# A nanobody against a DapH/DapD/GlmU-related protein

The surface this nanobody covers is made of short β-strands and their connecting loops, with valines and isoleucines lying among glycines, prolines and charged residues. It belongs to a DapH/DapD/GlmU-related protein from the Stutzerimonas stutzeri group, and the sequence used may be a single domain.

Target sequence: MGRIIFFKLWPFLKALVFLFKLLPRFFLSFLWSIATVFSGPFAVLFRYLSFSAKAGRFDKNTYIGTHVILKNIGNMEVGENFSLHDFCYVDAVGGIRVGHNVSIAHGSSLISFNHTWDAVDVPIKYNPVKKAPIVIGDNVWIGCGVRIMPGVTIGERSIVAAGSVVVKDVPENTIVGGVPAKVIKAI

Starting nanobody (VHH): QVQLVESGGGLVQAGGSLRLSCAASGFTVSGKSMRWYRQAPGKEREWVAAIYGSRGLTYYADSVKGRFTISRDNAKNTVYLQMNSLKPEDTAVYYCNVHVLGSGLILEDYWGQGTQVTVSA

Predicted complex (target, then binder):
């Protein structure tokens, strides 16, 4: 969708988001389950409205792709010009903040919790979860197939190479990559 | 050499306020992710608040939202934690933390010595 058109329609889109917020949560989830599988400008609009109505903080010019799984996004805040592309998985149970001008390429995962393993007499899948927030700074590009683990802060103006598993903070102005991700280069 | 020095802790009655300072040297606080943690006796260190990026966006643990405010003064290279409406469960040693990219592209984790905050009932 063109950014010039989105900018001119912003007051109207804000009003539509507030109208969507008046809907019961079950109905918003129903709208989402329909909108997430369709292509075209109306589907893009509906995904934006549904996301923005459920998010803890929304902003202008957000693009949400098809087949995105969104959990607990009442704990998610996004800045301007956010893009979340097809097949991404997001669970914000531990909190997720995203700055301005962030793009997350297809098939990536943001997971703000993990299982613990300290209860040795309990299978790991039944150990308690530990929540930790994910923070993504401004002007960040997340490559496709990236896993961002709980508690990670990604510094502004950074690039995370495709296929990476990010288990530690990413400093600002860097390119990181690998499994586990490590700094490749300062930029 | 990177250093963080916390100050401003003390004894205060419940409902009172304190302002903690974290003076940084060896790097510029602007643009960095600066964090406050706390550790009560016999407990694990827990995250409290953070200020990050050049825009100075802030984020808080649920237990302190609405009562604590993190801020920074770039000219003084200092980060603050304003603590209002203090409760006895806020009693802890408070630590400032930063991650700085060192030589060899290795991310290094720096902590201050901590400052004690004690909140009496």
């Amino acid at each position: 969708m063109g950014r010039i058109i989105f900018f001119k329609l912003w007051p109207f889109l804000k009003a539509l988001v507030f109208l969507f917020k008046l809907l019961p949560r079950f109905f918003l989830s129903f709208l989402w389950s329909i909108a997430t599988v369709f292509s075209g400008p109306f589907a893009v609009l509906f995904r934006y409205l549904s996301f923005s109505a459920k998010a803890g903080r929304f902003d202008k010019n957000t693009y949400i792709g098809t087949h995105v799984i969104l959990k607990n996004i009442g704990n998610m805040e996004v800045g301007e010009n956010f893009s979340l592309h097809d097949f991404c998985y997001v669970d914000a149970v531990g909190g997720i903040r995203v700055g301005h001008n962030v793009s997350i390429a297809h098939g990536s995962s943001l997971i703000s919790f993990n299982h613990t393993w300290d209860a040795v007499d309990v299978p790991i899948k039944y150990n308690p979860v530990k929540k930790a927030p994910i923070v993504i700074g401004d002007n960040v590009w997340i490559g496709c197939g990236v896993r961002i683990m709980p508690g990670v802060t990604i510094g502004e103006r950074s690039i995370v190479a495709a296929g990476s598993v990010v288990v530690k903070d990413v400093p600002e102005n860097t390119i990181v990559g690998g499994v586990p991700a490590k700094v490749i280069k300062a930029i | 050499q990177v250093q963080l020095v916390e100050s401003g802790g003390g004894l205060v009655q419940a409902g009172g306020s304190l302002r903690l300072s974290c003076a940084a040297s060896g790097f510029t606080v602007s643009g960095k992710s600066m964090r406050w943690y706390r550790q009560a006796p016999g407990k694990e260190r827990e995250w409290v608040a953070a200020i990050y990026g050049s825009r100075g966006l802030t984020y808080y643990a649920d237990s302190v939202k609405g009562r604590f405010t993190i801020s920074r003064d770039n000219a003084k290279n200092t980060v603050y934690l304003q603590m209002n409406s203090l409760k006895p469960e806020d009693t802890a040693v408070y630590y400032c933390n930063v991650h700085v990219l060192g030589s060899g592209l290795i991310l290094e984790d720096y902590w201050g010595q901590g400052t004690q905050v004690t909140v009496s009932a």

Numbering runs sequentially along each chain and follows no antibody scheme. All structures and outcomes come from computational prediction, and real binding may differ. Each mutant is made from, and compared with, the best design so far, initially a nanobody that has no reliable placement on the target.

## The CDR2 strand

T58F+Y59W is predicted to improve binding. The nanobody now takes up a defined position, with the backbone of its Phe58 hydrogen-bonded to target Arg97. Its Trp59 lies against target Glu77, Gly95, Ile96, Arg97 and Pro133, a patch that plausibly suits a broad, flat ring. This mutant cannot divide the credit between the substitutions, and both are carried forward.

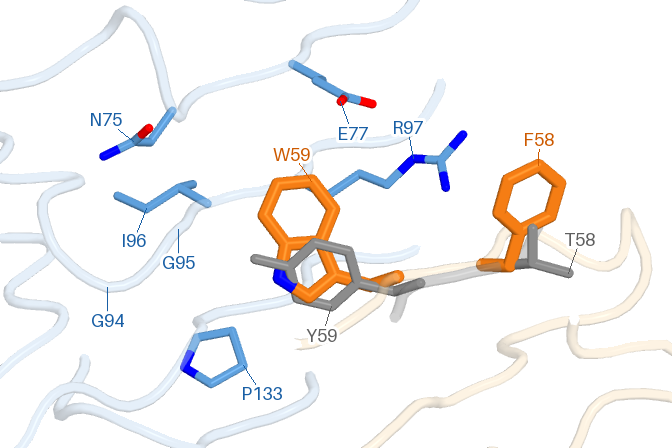
T58F+Y59W near target Glu77, Arg97 and Pro133, with old side chains in gray, new ones in orange and target residues in blue. In every panel, a dashed line is a polar contact in that particular model; only those that persist from model to model count as bonds in the text.

With Y52S+F58Y, computed binding goes down sharply. Binder Tyr52 had rested on target Val135 while Phe58 bonded to Arg97, but the mutant cannot be placed reliably. Serine gives up a large nonpolar surface and tyrosine adds a hydroxyl to the ring at 58, and either could be responsible.

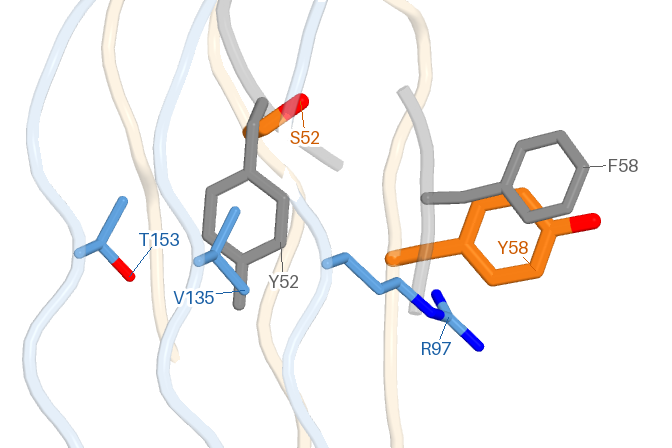
Y52S+F58Y with target Arg97, Val135 and Thr153.

## The CDR1 and CDR3 loops

G31A is predicted to be strongly deleterious. Gly31 in CDR1 only grazes target Glu156 and Glu172, yet adding a methyl group leaves the binding position uncertain. Such faint contacts explain little, though the loop may need a backbone shape that glycine adopts more easily.

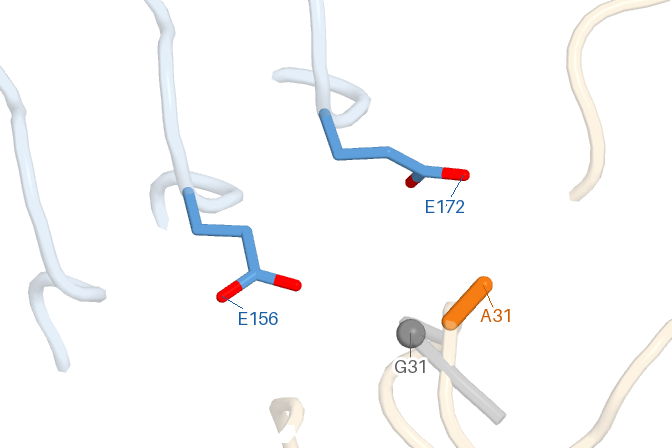
G31A beside target Glu156 and Glu172.

H99R is predicted to be neutral and is not adopted. His99 in CDR3 lies against target Asp169 and hydrogen-bonds to it, whereas arginine makes a salt bridge there. Elsewhere, binder Trp47 leaves target Pro133, and binder Glu44 loses both a salt bridge to Lys130 and an unfavorable approach to Asp118. Gains and losses may cancel.

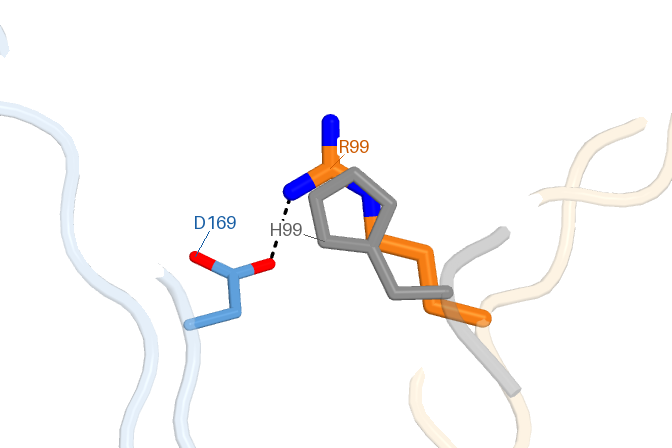
H99R next to target Asp169.

The modelled interface deteriorates with L105S. Leu105 in CDR3 covers target Val183, and with serine no dependable complex emerges. A small polar side chain is probably a poor replacement in this hydrophobic contact.

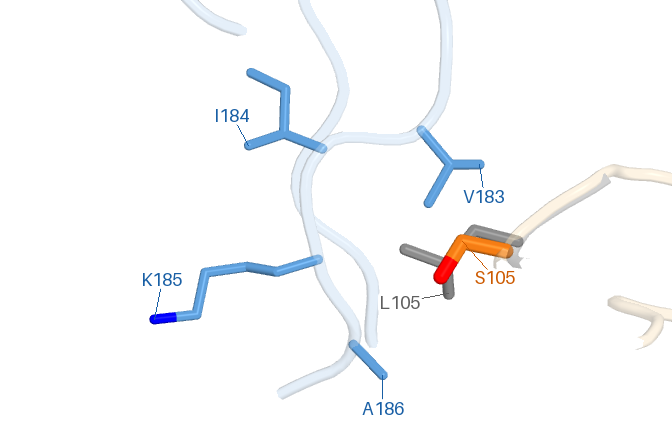
L105S near target Val183, Ile184 and Lys185.

R55T+L101I is predicted to impair binding severely. Arg55 in CDR2 had formed a salt bridge with target Asp138 and both rested on and hydrogen-bonded to His100, while Leu101 in CDR3 touched target Pro171 and Val183. The mutant has no settled position. Threonine lacks arginine's reach and charge, but the different branching of isoleucine may also matter.

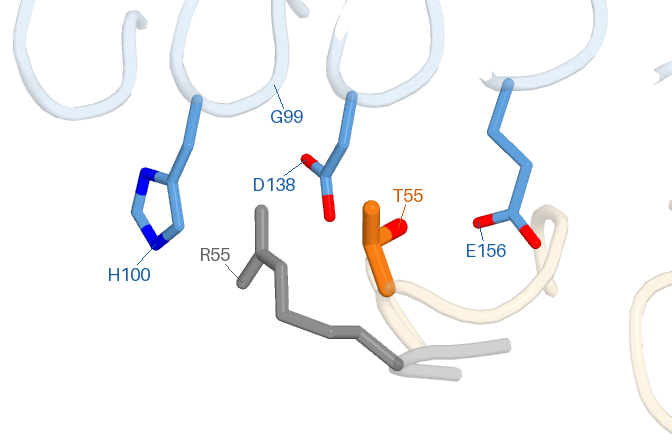
R55T, laid onto the earlier design's pose, with target His100, Asp138 and Glu156.

## CDR2 and the surface from Arg97 to Thr153

L57S leaves computed binding essentially unchanged, and leucine stays. Binder Leu57 only brushes target Arg97, Gly99 and Asp138, and serine makes no consistent contact. Leucine apparently contributes little here, so there is little to lose.

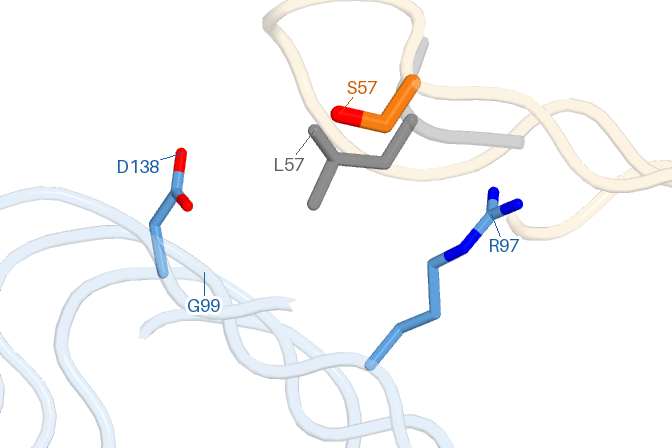
L57S near target Arg97, Gly99 and Asp138.

W59F is predicted to impair binding. Binder Trp59 spans the target from Glu77 across Gly95, Ile96 and Arg97 to Pro133, and with phenylalanine the placement becomes unreliable. An aromatic ring alone seems insufficient, perhaps because the patch needs the larger area of tryptophan.

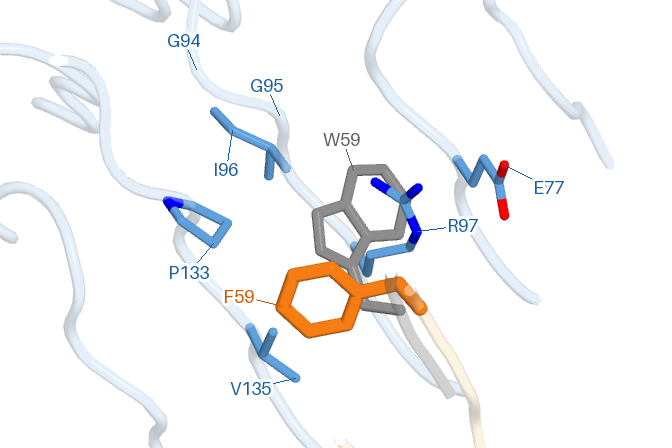
W59F with target Glu77, Gly95, Arg97 and Pro133.

Computed binding falls steeply with S33D+Y52K. Ser33 in CDR1 had lightly touched target Thr153, and Tyr52 had covered Val135; the mutant has no well-defined position. Both substitutions put a charge beside uncharged target residues, which could be costly if it is shielded from water, but their effects cannot be separated.

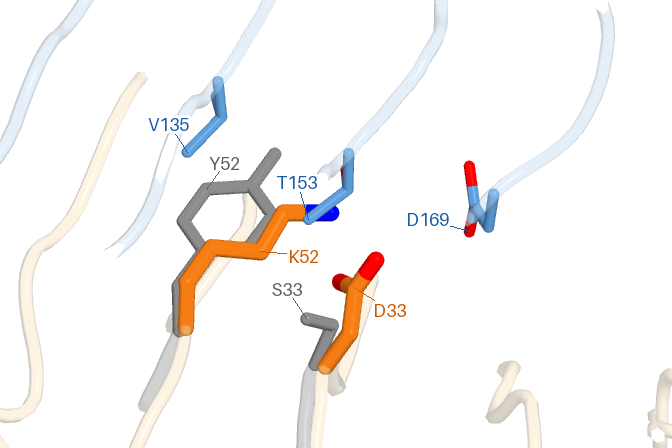
S33D+Y52K, laid onto the earlier design's pose, with target Val135, Thr153 and Asp169.

L57M is predicted to be beneficial and joins the best design so far. Where leucine made glancing contact, binder Met57 settles against target Arg97 and Gly99. Its flexible, unbranched chain probably reaches a surface that neither leucine nor serine engages well. Elsewhere, binder Trp47 loses contact with target Pro133, and binder Glu44 is no longer close to the like charge of Asp118.

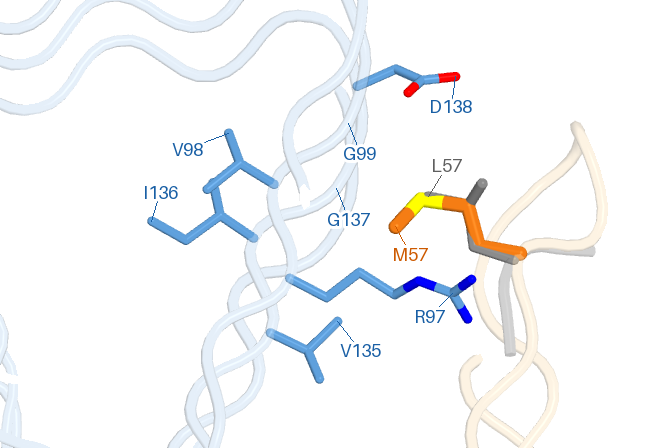
L57M with target Arg97, Gly99 and Asp138.

## The CDR1 and CDR2 face from Pro133 to Glu172

G53I is predicted to be deleterious. Binder Gly53 just reaches target Glu156, whereas isoleucine finds no stable partner and the nanobody shifts. Binder Ser33 gains contact and a hydrogen bond with Thr153, and Arg35 bonds to the backbone of target Gly151. However, binder Lys32 loses its contact and salt bridge with Glu172, and Ser54 loses its backbone hydrogen bond to Glu156. The bulky residue may force a less favorable register.

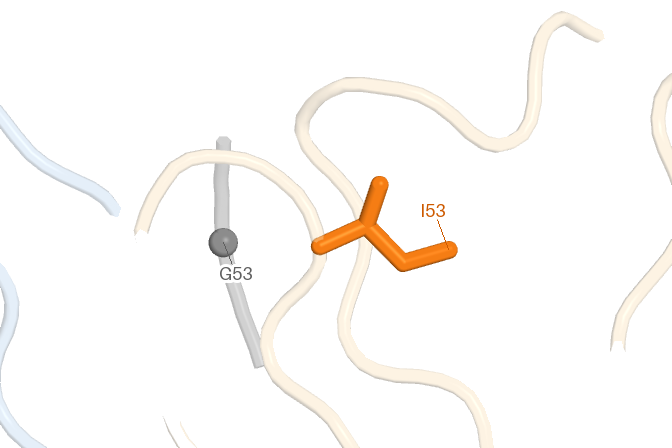
G53I, with the old binder laid onto the new pose and no target residue close enough to be drawn.

The modelled interface deteriorates greatly with W59K. In the best design so far, Trp59 lies on target Gly95, Arg97 and Pro133, and lysine leaves the nanobody without a reliable placement. A thin chain cannot cover the same area, and its positive charge may be unwelcome near Arg97.

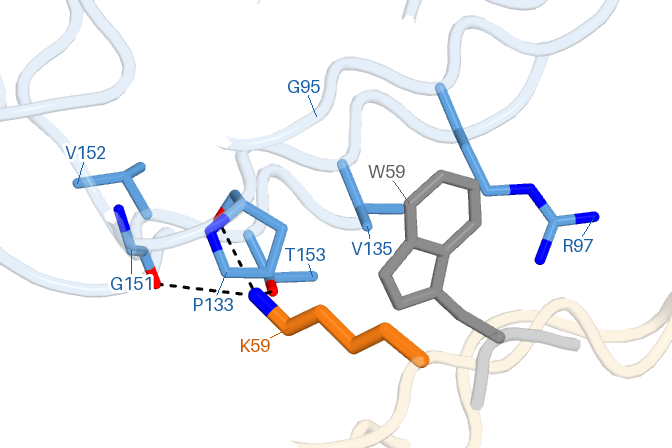
W59K with target Gly95, Arg97 and Pro133.

With S33Q, computed binding goes down. Glutamine turns the light touch of binder Ser33 on target Thr153 into close contact and a hydrogen bond, but binder Arg35 loses its own hydrogen bond to that threonine. The two may compete for one partner, so a new bond need not be a net gain.

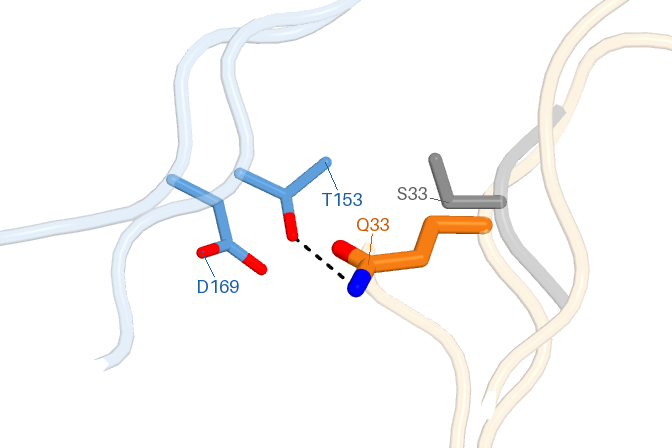
S33Q near target Thr153 and Asp169.

M57L+W59Y, which restores two starting residues, is predicted to be highly deleterious. Leucine fails to keep the contacts of Met57 with target Arg97 and Gly99. Tyr59 retains Pro133 but gives up Gly95 and Arg97, and renewed contact between binder Trp47 and Pro133 does not compensate. Both substitutions withdraw cover from Arg97, in keeping with the single mutants at these positions.

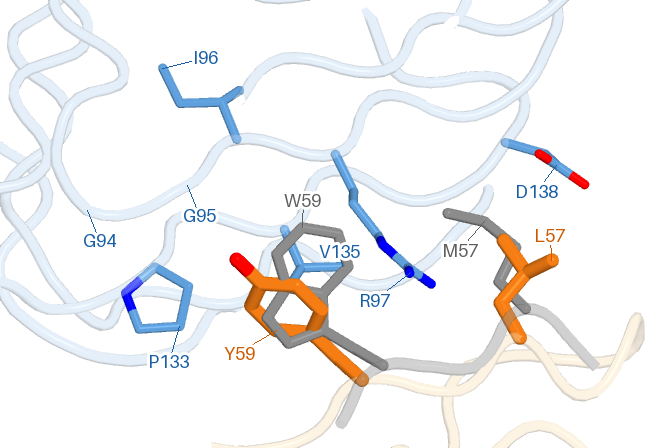
M57L+W59Y with target Gly95, Arg97, Pro133 and Asp138.

S54N is predicted to impair binding greatly. Binder Ser54 hydrogen-bonds to target Glu156 through backbone and side chain, and asparagine keeps this bonding while adding closer contact. Binder Trp47 regains Pro133, although Met57 slips off Arg97. These contacts do not readily explain so large a decline.

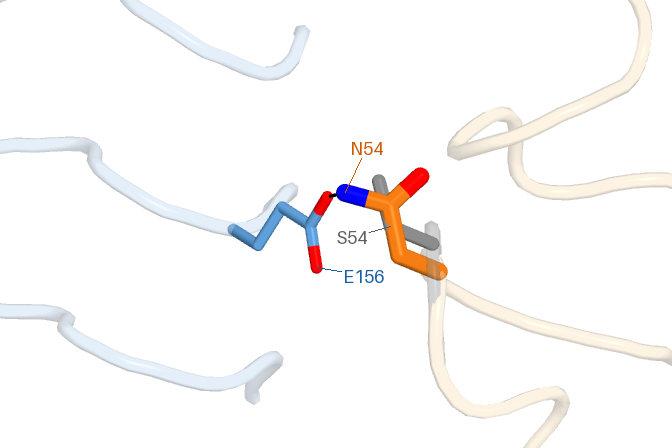
S54N beside target Glu156.

Computed binding drops far with S54G+R55S. Binder Ser54 had bonded to target Glu156, and Arg55 to His100 and Asp138; the mutant cannot be positioned with confidence. Glycine has no hydroxyl to offer, and serine cannot form arginine's salt bridge. Losing either polar anchor might account for the result.

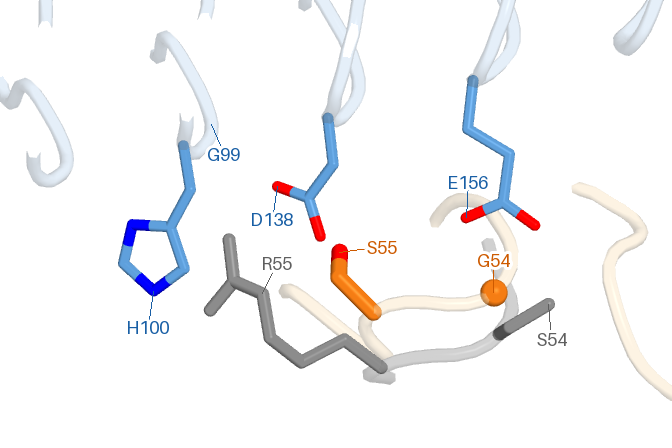
S54G+R55S, laid onto the earlier design's pose, with target His100, Asp138 and Glu156.

The modelled interface improves with Y52L, which is kept. Binder Tyr52 had touched target Val135 and Thr153, and leucine retains only Thr153. Binder Trp47 returns to Pro133, while Trp59 loses Arg97 and Leu101 loses Pro171. The contacts give no clear reason for the gain. A compact hydrophobic residue may simply seat better, which would also fit the poor showing of the double mutants carrying serine or lysine here.

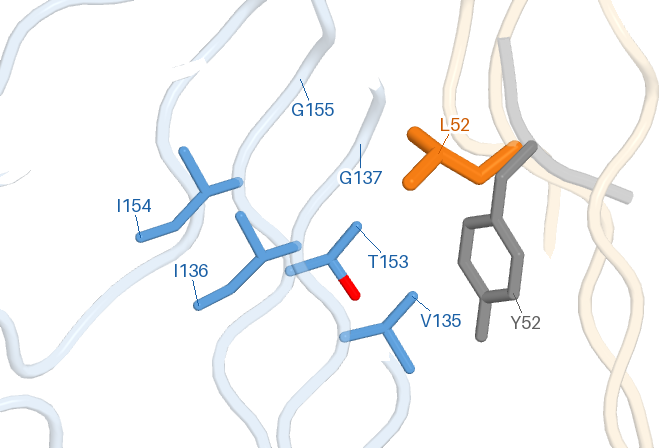
Y52L with target Val135, Thr153 and Ile154.

## The whole interface

The best design overall carries Y52L+L57M+T58F+Y59W, all in CDR2. Its predicted binding is far better than that of the starting nanobody, although confidence in the modelled interface is only moderate.

Final nanobody: QVQLVESGGGLVQAGGSLRLSCAASGFTVSGKSMRWYRQAPGKEREWVAAILGSRGMFWYADSVKGRFTISRDNAKNTVYLQMNSLKPEDTAVYYCNVHVLGSGLILEDYWGQGTQVTVSA

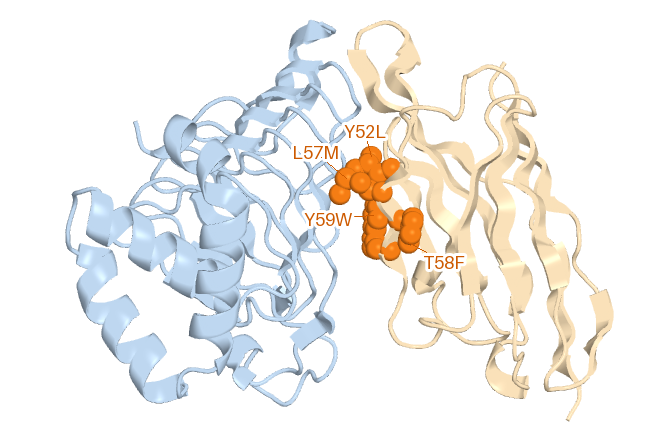
The final complex, with the target in pale blue, the binder in pale orange and the side chains that differ from the start as orange spheres.

The predictions favor a CDR2 that lays largely nonpolar side chains along the target's strands. Tryptophan is preferred at binder position 59, where it finally rests on target Pro133 and Val135, with framework Trp47 also on Pro133. Methionine at 57 covers target Arg97 and Gly99, and leucine at 52 meets Thr153. Phe58 bonds to Arg97 through its backbone, and the value of its ring is never tested alone. In CDR3, Leu101 and Leu105 cover target Val183 and Leu107 touches Pro171, though only Leu105 is tested singly.

The target's acidic residues are matched by basic or hydrogen-bonding partners. Binder Lys32 pairs with Glu172, Ser54 with Glu156, and Arg55 with Asp138 while resting on His100. Target Asp169 takes binder Arg35, which also bonds to Thr153, and His99, where arginine does about as well.

The predictions argue against enlarging binder Gly31, Ser33, Gly53 or Ser54, against smaller rings or lysine at 59, and against serine at 105. They also disfavor, on evidence from double mutants only, shortening Arg55 or placing serine or lysine at 52.